The target is bacterial dihydrofolate reductase.

Target sequence: MRNVIYAINTTLDGCCDHIKFYPDEETMEYFMHLTRDADTFLYGRKTYQLMVPYWPDVVKNPSGDRKEDIEFAQAFDAVDKIIVFSQSLDSPEGNKTKIVRTGLQDEVLKLKQEQGKNILTGGVNIPSQLAELGLIDEYHIVVHPIVIGEGRRLFDGINLQEKLQLKLVESTVFKSGSVALRYLKQ

Starting minibinder: MESKQSKVFKIMRKYKRKHGSDEVRPDGFIFDYDFESIAKELIEALKKSNDKESLEELEKILQ

Predicted structure:
């Protein structure tokens, strides 16, 4: 049985889309371990178009990159499968990407019943839909000591039938003042 | 086939190697940002650095 892991960075005021945020080395290492423990990614089109065209090139051309960024890129590039939920994305790049256009719940339930490592998701849109369906097992939220006051917020647009109760099981404070929070679905 | 996104990110990574700037977001995260916003920030950074060659290349990609 496989766990669905949601991992995301946010500002103190819940912004997930700030371009000028630069992650510290401990934050990168934290996400590298989550990525290494996964064999499958679940993305929407937006997250796919950010992550998949970028990180493999860091492996191929690592000049000037931090050690932690290269290690994350290696973990990212080693993934077995990428599942992208999109009605608009044309052909995928390479042979490890599967585009799924409908049936998010059925696809994820099937994945969770298979043998393998964790299933890792990111972004806001697809994880919000997974949370609405009760399909996220762990929430890893790294909160950074920045207030922006604008941008796409964590869980923006989420439509819950009832509140989603979470249990904090771990917190890690980094030297930068950023805090990684691990919540389990109850 | 190399995507528009991949071509733009290669220009962005070249910019970062040359200037060491943190003004253009490249790395490190699972987060919710859109490609168009990255392209806008890269255009501004290239203008500030007077990198006409990269701006011309970027314009061709974004047509």
């Amino acid at each position: 049985m496989r766990n669905v892991i949601y991992a995301i960075n946010t500002t103190l005021d819940g912004c997930c889309d700030h371009i000028k945020f630069y992650p510290d080395e401990e934050t990168m290492e934290y996400f590298m371990h989550l990525t290494r423990d996964a064999d499958t990614f679940l993305y929407g089109r937006k997250t796919y178009q950010l992550m998949v065209p970028y990180w493999p090139d860091v492996v191929k051309n690592p000049s000037g990159d931090r050690k932690e960024d290269i290690e994350f890129a290696q973990a990212f590039d080693a993934v077995d499968k990428i599942i992208v939920f999109s009605q608009s994305l044309d052909s995928p790049e390479g042979n490890k990407t599967k585009i799924v256009r409908t049936g998010l719940q059925d696809e994820v339930l099937k994945l969770k019943q298979e043998q393998g490592k964790n299933i890792l998701t990111g972004g806001v849109n697809i994880p919000s839909q997974l949370a609405e369906l009760g399909l996220i097992d762990e929430y890893h939220i790294v909160v950074h000591p920045i207030v922006i006051g604008e941008g796409r917020r964590l869980f923006d647009g989420i439509n819950l039938q009832e509140k989603l109760q979470l249990k904090l099981v771990e917190s890690t404070v980094f030297k930068s003042g950023s805090v990684a929070l691990r919540y389990l679905k109850q | 086939m190399e995507s528009k996104q991949s071509k733009v990110f290669k220009i962005m990574r070249k910019y970062k190697r040359k200037h060491g700037s943190d003004e253009v977001r490249p790395d490190g995260f699972i987060f919710d940002y859109d490609f168009e916003s990255i392209a806008k920030e890269l255009i501004e950074a290239l203008k500030k650095s007077n990198d006409k060659e990269s701006l011309e290349e970027l314009e061709k990609i974004l047509q």

Every structure and outcome here is a computational prediction, and none comes from an experiment.

What does R13Y/D27E/D34N do to the starting binder?

Result: The variant ranks far lower, with no reliable pose. Originally, the binder's helical R13 forms salt bridges with target D57 and D65, which tyrosine cannot do. Binder position 27 also stays acidic, having started near target D69, while position 34 loses its charge beside target K46. Any of these could contribute.

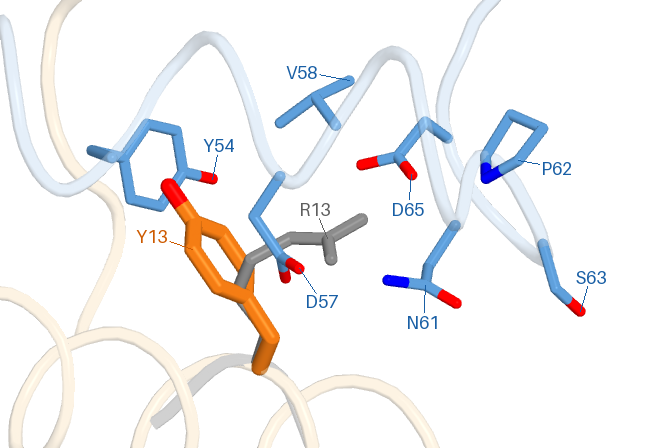
R13Y, overlaid on the earlier pose, with the old side chain in gray, the new one in orange and target residues including Y54, D57 and D65 in blue. The close-ups each come from a single predicted structure, whose polar contacts are dashed; the text goes by what most predictions agree on, which may be fewer bonds.

How does the binder respond to F9S/P26I?

Result: The calculation strongly disfavors the pair and cannot place it confidently. Binder F9 originally lies against target L50, P53 and Y54, and binder P26 meets that same tyrosine. A small, polar serine probably covers this hydrophobic patch poorly, though losing the rigid proline may matter too.

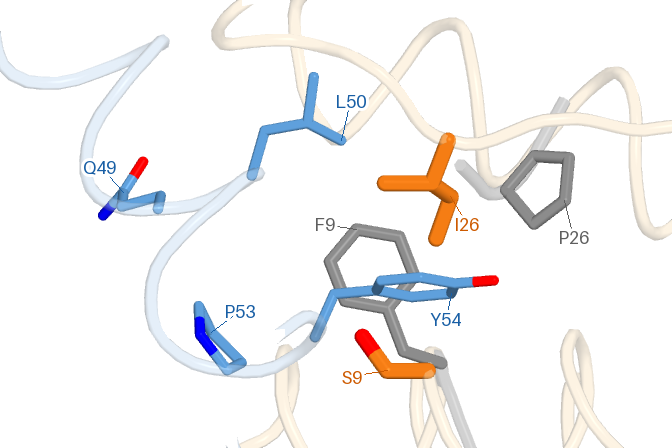
F9S/P26I beside target Q49, L50, P53 and Y54.

What about D27S/F29D/E41D?

Result: These swaps are predicted to be deleterious. In the starting binder, D27 sits among target aromatic rings, F29 meets target P23 and F31, and E41 rests on target I19. The variant's placement is too uncertain to show what replaces those contacts.

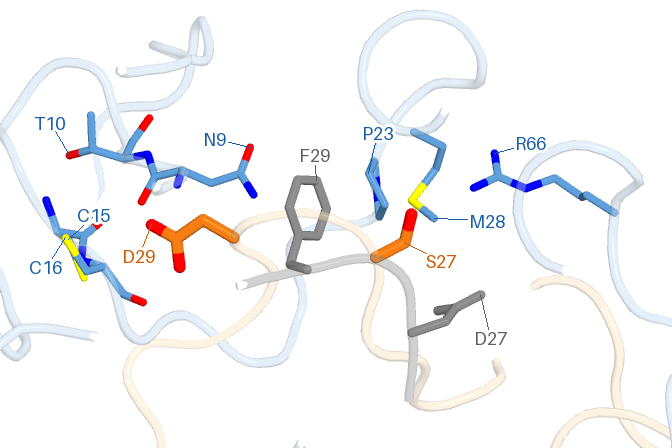
D27S/F29D overlaid on the earlier pose, near target N9, C16, P23 and M28.

Where does S6P/R25E land?

Result: It ranks far lower, without a dependable pose. Both original binder residues only graze the target, so their contacts explain little. Position 6 lies in the binder's first helix, which proline could distort, and the charge reversal in the loop is another suspect.

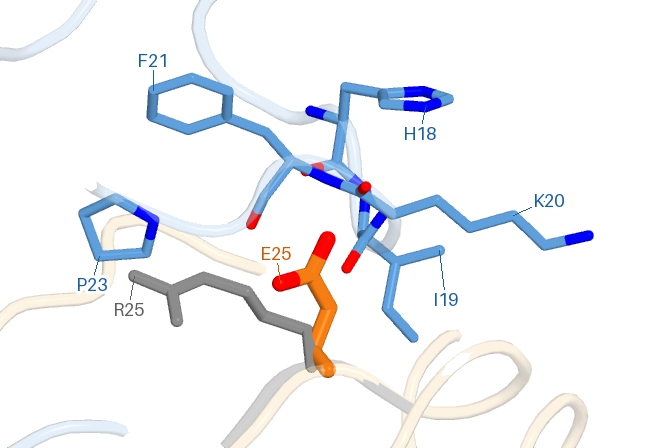
R25E overlaid on the earlier pose, near target H18, I19, K20 and F21.

What happens with M12R/D27K/D32E?

Result: The combination is predicted to destabilize the complex, and no clear binding mode emerges. Binder M12 and D27 originally touch target Y54, while binder D32 forms salt bridges with target K46 and R152. Glutamate keeps that negative charge but may be too long, and the new positive charges could also interfere.

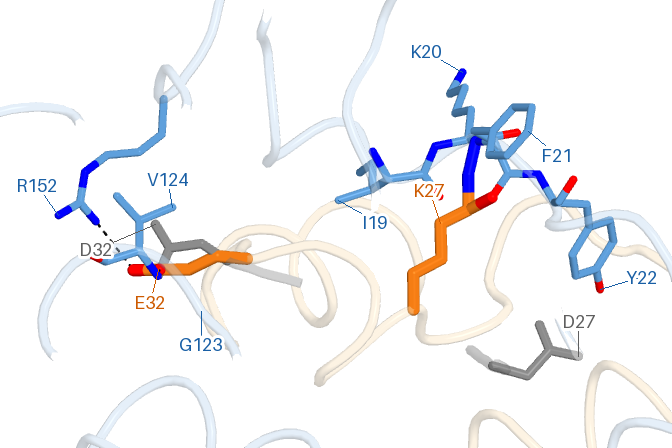
D27K/D32E with target Y22, G123, V124 and R152.

How does the loop take R25P/I30F/D32P?

Result: The variant is disfavored and has no trustworthy pose, so the start remains the working design. Binder R25 initially makes little contact, and I30 sits against target A7, F31 and G122. Proline at 32 cannot keep aspartate's salt bridges, a plausible cost that this variant does not isolate.

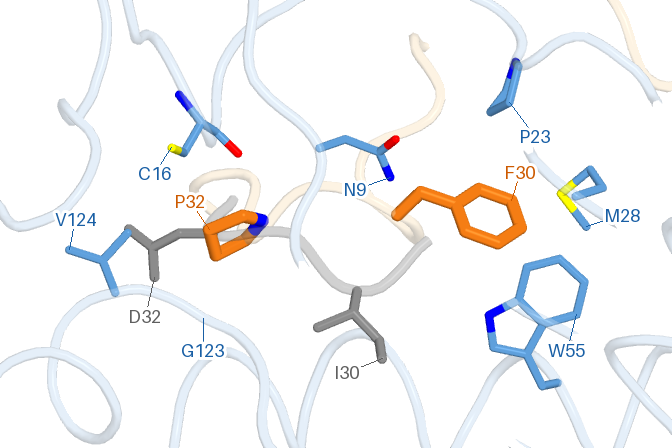
I30F/D32P near target N9, C16, G123 and V124.

What comes of D27P/Y33A/E41N?

Result: The modelled interface improves, and this becomes the working design. Binder P27 keeps contact with target Y54, gives up Y22 and W55, and removes a negative charge near target D69. Binder A33 only brushes target D17 and I19, where tyrosine packed, while N41 still meets target I19. Relief of charge repulsion may help, although earlier combinations that removed D27's charge ranked lower.

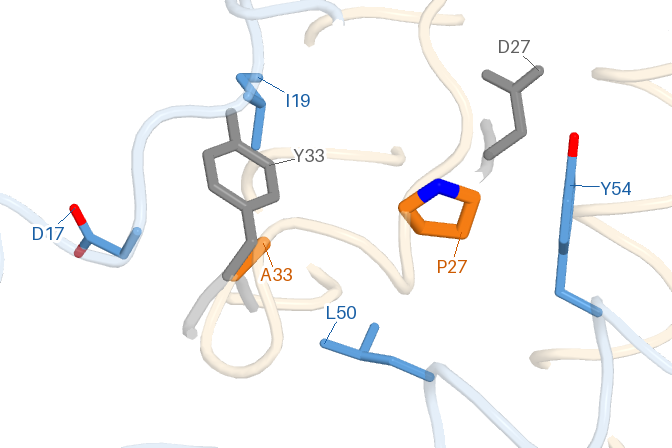
D27P/Y33A, with the old binder overlaid on the new pose, beside target D17, I19, L50 and Y54.

What does R25P/I30F do on this background?

Result: The pair is predicted to stabilize the complex and joins the working design. Binder I30 had been only grazing target I8. F30 nestles among target A7, I8, F31, F72 and L120, its backbone hydrogen-bonding to target N9, so the larger ring appears to fill a hydrophobic pocket. Binder P25 keeps arginine's contact with target Y22 and adds I19, K20 and F21. Both swaps were disfavored alongside D32P, which points to that proline or the older background.

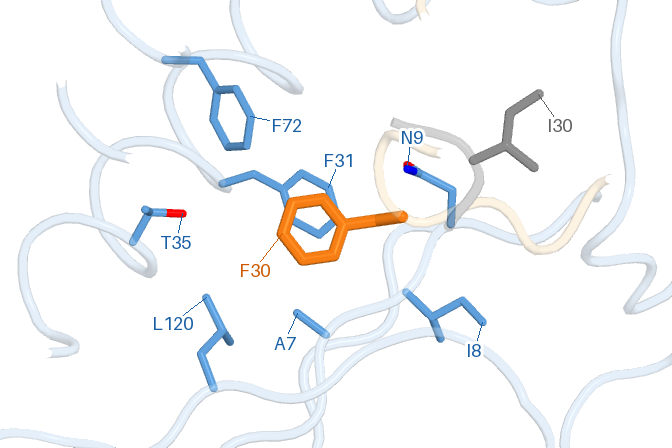
I30F among target A7, I8, N9, F31, F72 and L120.

How does F29L/F30M/A33W compare?

Result: It ranks lower than the working design. Binder position 29 leaves target P23, M28, F31, W55 and F72 for a patch around Y43 and M51. Binder M30 retains the backbone bonds but loses target A7, I8 and L120. W33 on the binder adds contact with target H18 and I19, apparently too little to offset a less filled pocket and the loss of binder D34's salt bridge.

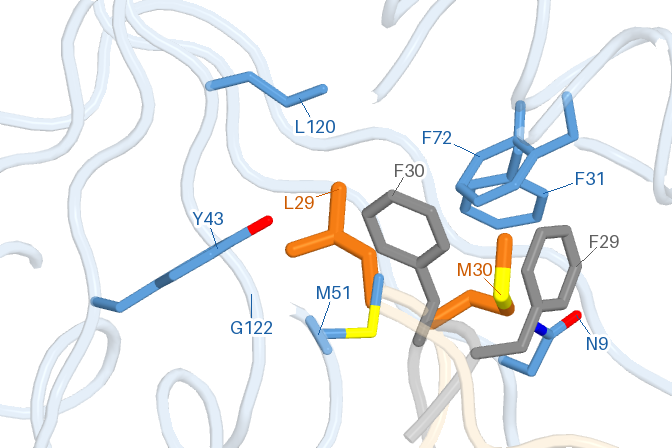
F29L/F30M with target N9, F31, Y43, M51, F72 and L120.

What is the effect of K16R/S21A?

Result: The swaps are predicted to be neutral and are not kept. Binder R16 trades a hydrogen bond to target Y22 for a salt bridge with D69, and binder A21 settles against Y22, which serine hardly reached. Meanwhile, binder F30 loses some pocket contacts, so gains and losses may cancel.

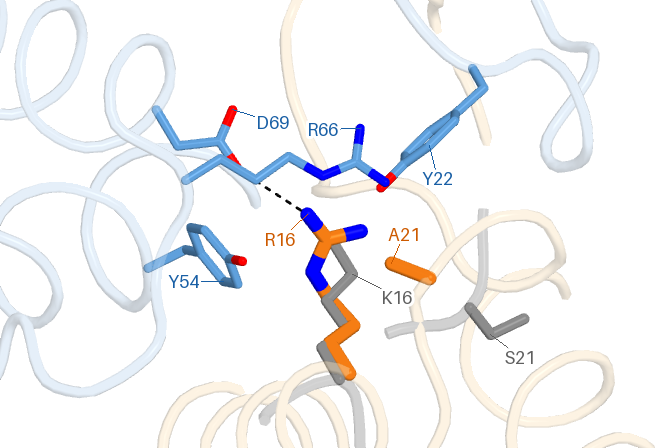
K16R/S21A near target Y22, Y54, R66 and D69.

How does S3I/F9V/F31Q fare?

Result: The modelled interface deteriorates. Binder I3 lacks serine's hydrogen bond to target E93, and the smaller V9 no longer reaches target L50. The binder's F31 had rested against target N9, H18 and F21, whereas glutamine merely skims target C16. Each swap gives something up, so none can be singled out.

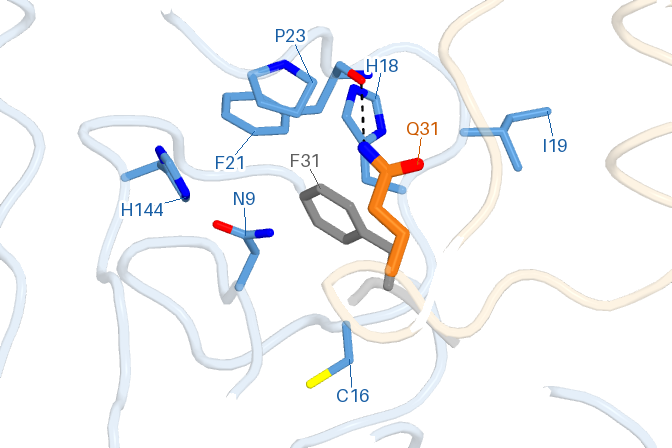
Binder F31Q beside target N9, C16, H18 and F21.

What follows from D32P/D34T?

Result: The calculation disfavors this variant. Both binder aspartates had formed salt bridges with target K46, and D32 also paired with target R152 and bonded to the backbone of target C16. Binder P32 offers only packing, and T34 makes no steady contact. This basic patch seems to prefer acidic partners, though contacts elsewhere in the loop also shift.

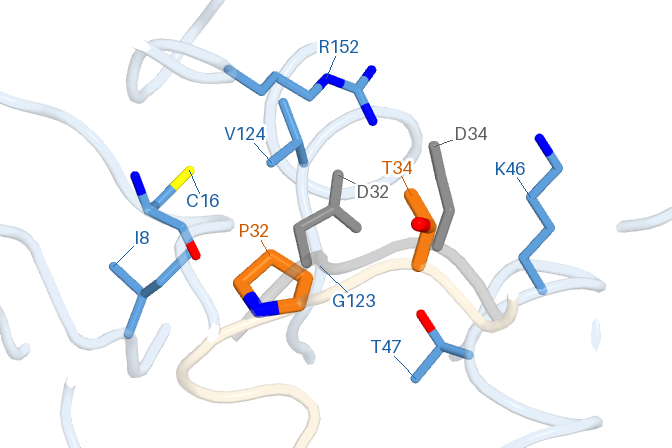
D32P/D34T near target C16, K46, G123 and R152.

And D22K/F35Q?

Result: This pair is predicted to be deleterious. Binder K22 largely loses aspartate's contact with target Y22. In the binder's second helix, Q35 hydrogen-bonds to target Q49, where phenylalanine had covered L50. That polar bond may not repay the lost hydrophobic packing, and binder D34 also parts from target K46.

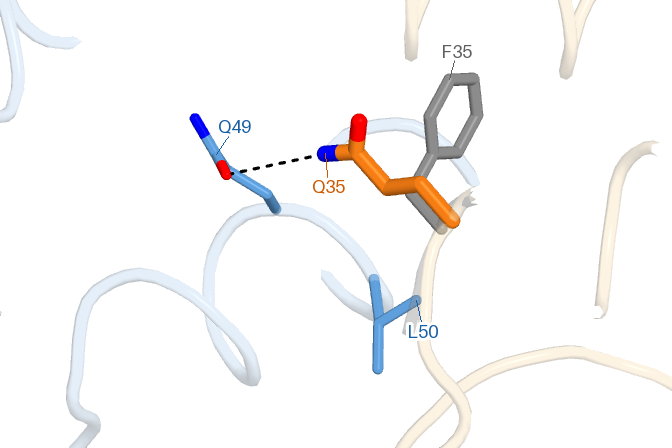
F35Q beside target Q49 and L50.

What does the calculation make of Q5S/N41Y?

Result: It strongly disfavors the variant. Binder S5 still touches target P53 and exchanges packing on Q49 for a hydrogen bond to its backbone. Binder Y41 scarcely reaches target I19, whereas asparagine met both I19 and K20. The binder's D32 and D34 also lose bonds to target K46, but these changes do not clearly explain so large a drop.

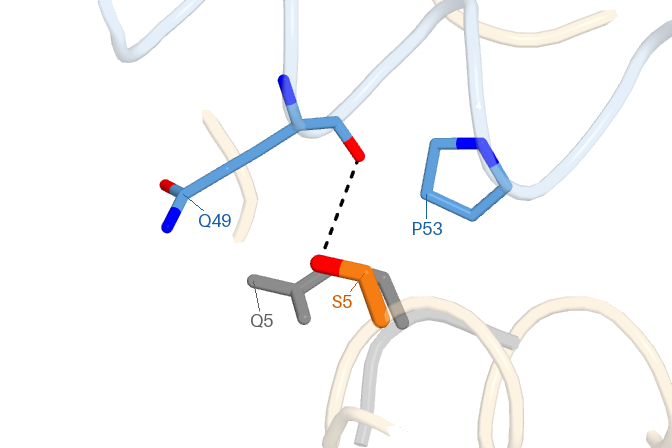
Q5S beside target Q49 and P53.

How does G28S/F29E play out?

Result: It is predicted to be strongly beneficial and becomes the working design. Binder E29 leaves phenylalanine's hydrophobic site, lies against target Y43 and M51, and hydrogen-bonds to Y43 and, backbone to backbone, to target G123. Leucine reached the same patch earlier without those bonds, suggesting that a long polar side chain suits it. Binder S28, like glycine, makes little contact, but it could reshape the loop, so the credit belongs to the pair.

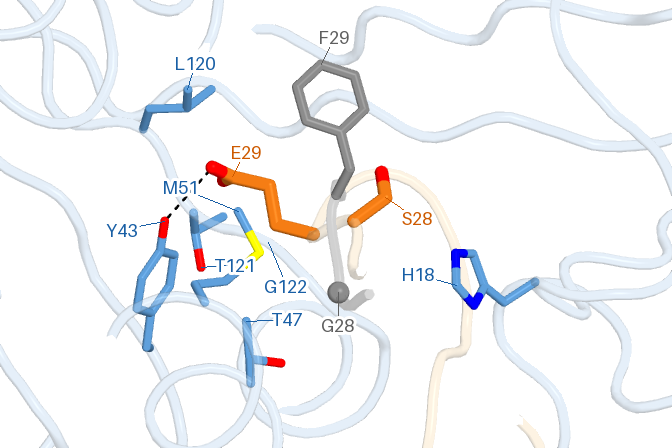
G28S/F29E, with the old binder overlaid on the new pose, near target H18, Y43 and M51.

The best design overall carries R25P/D27P/G28S/F29E/I30F/Y33A/E41N. It ranks far higher than the start, and its interface is predicted with confidence.

Final sequence: MESKQSKVFKIMRKYKRKHGSDEVPPPSEFFDADFESIAKNLIEALKKSNDKESLEELEKILQ

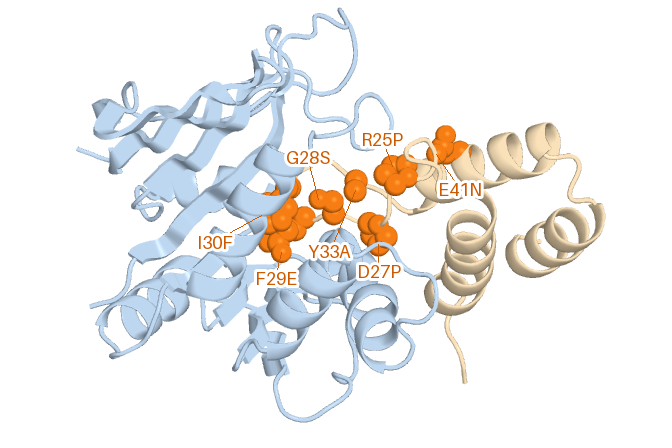
The final complex, with the target in pale blue, the binder in pale orange and side chains that differ from the start as orange spheres.

So what does this target want from a binder? The predictions favor a loop that matches several different surfaces. At binder position 30, they favor phenylalanine in the pocket lined by target A7, F31, F72 and L120. At 29, they favor glutamate reaching target Y43, together with serine at 28. The best loop also has prolines at 25 and 27, phenylalanine at 31, and aspartates at 32 and 34 beside target K46.

On the binder's helices, the favored designs keep F9 and F35 against the hydrophobic surface around target L50. They also keep R13 paired with target D57 and D65, Q5 on target P53, and a modest polar side chain, N41, on target I19.

The calculation disfavors variants that replace the binder's rings at 9, 30, 31 or 35, strip the charge from 13, 32 or 34, put proline in the first helix, or combine serine at 5 with tyrosine at 41. Because every variant changes several residues, these preferences are firmer for the combinations than for any single swap.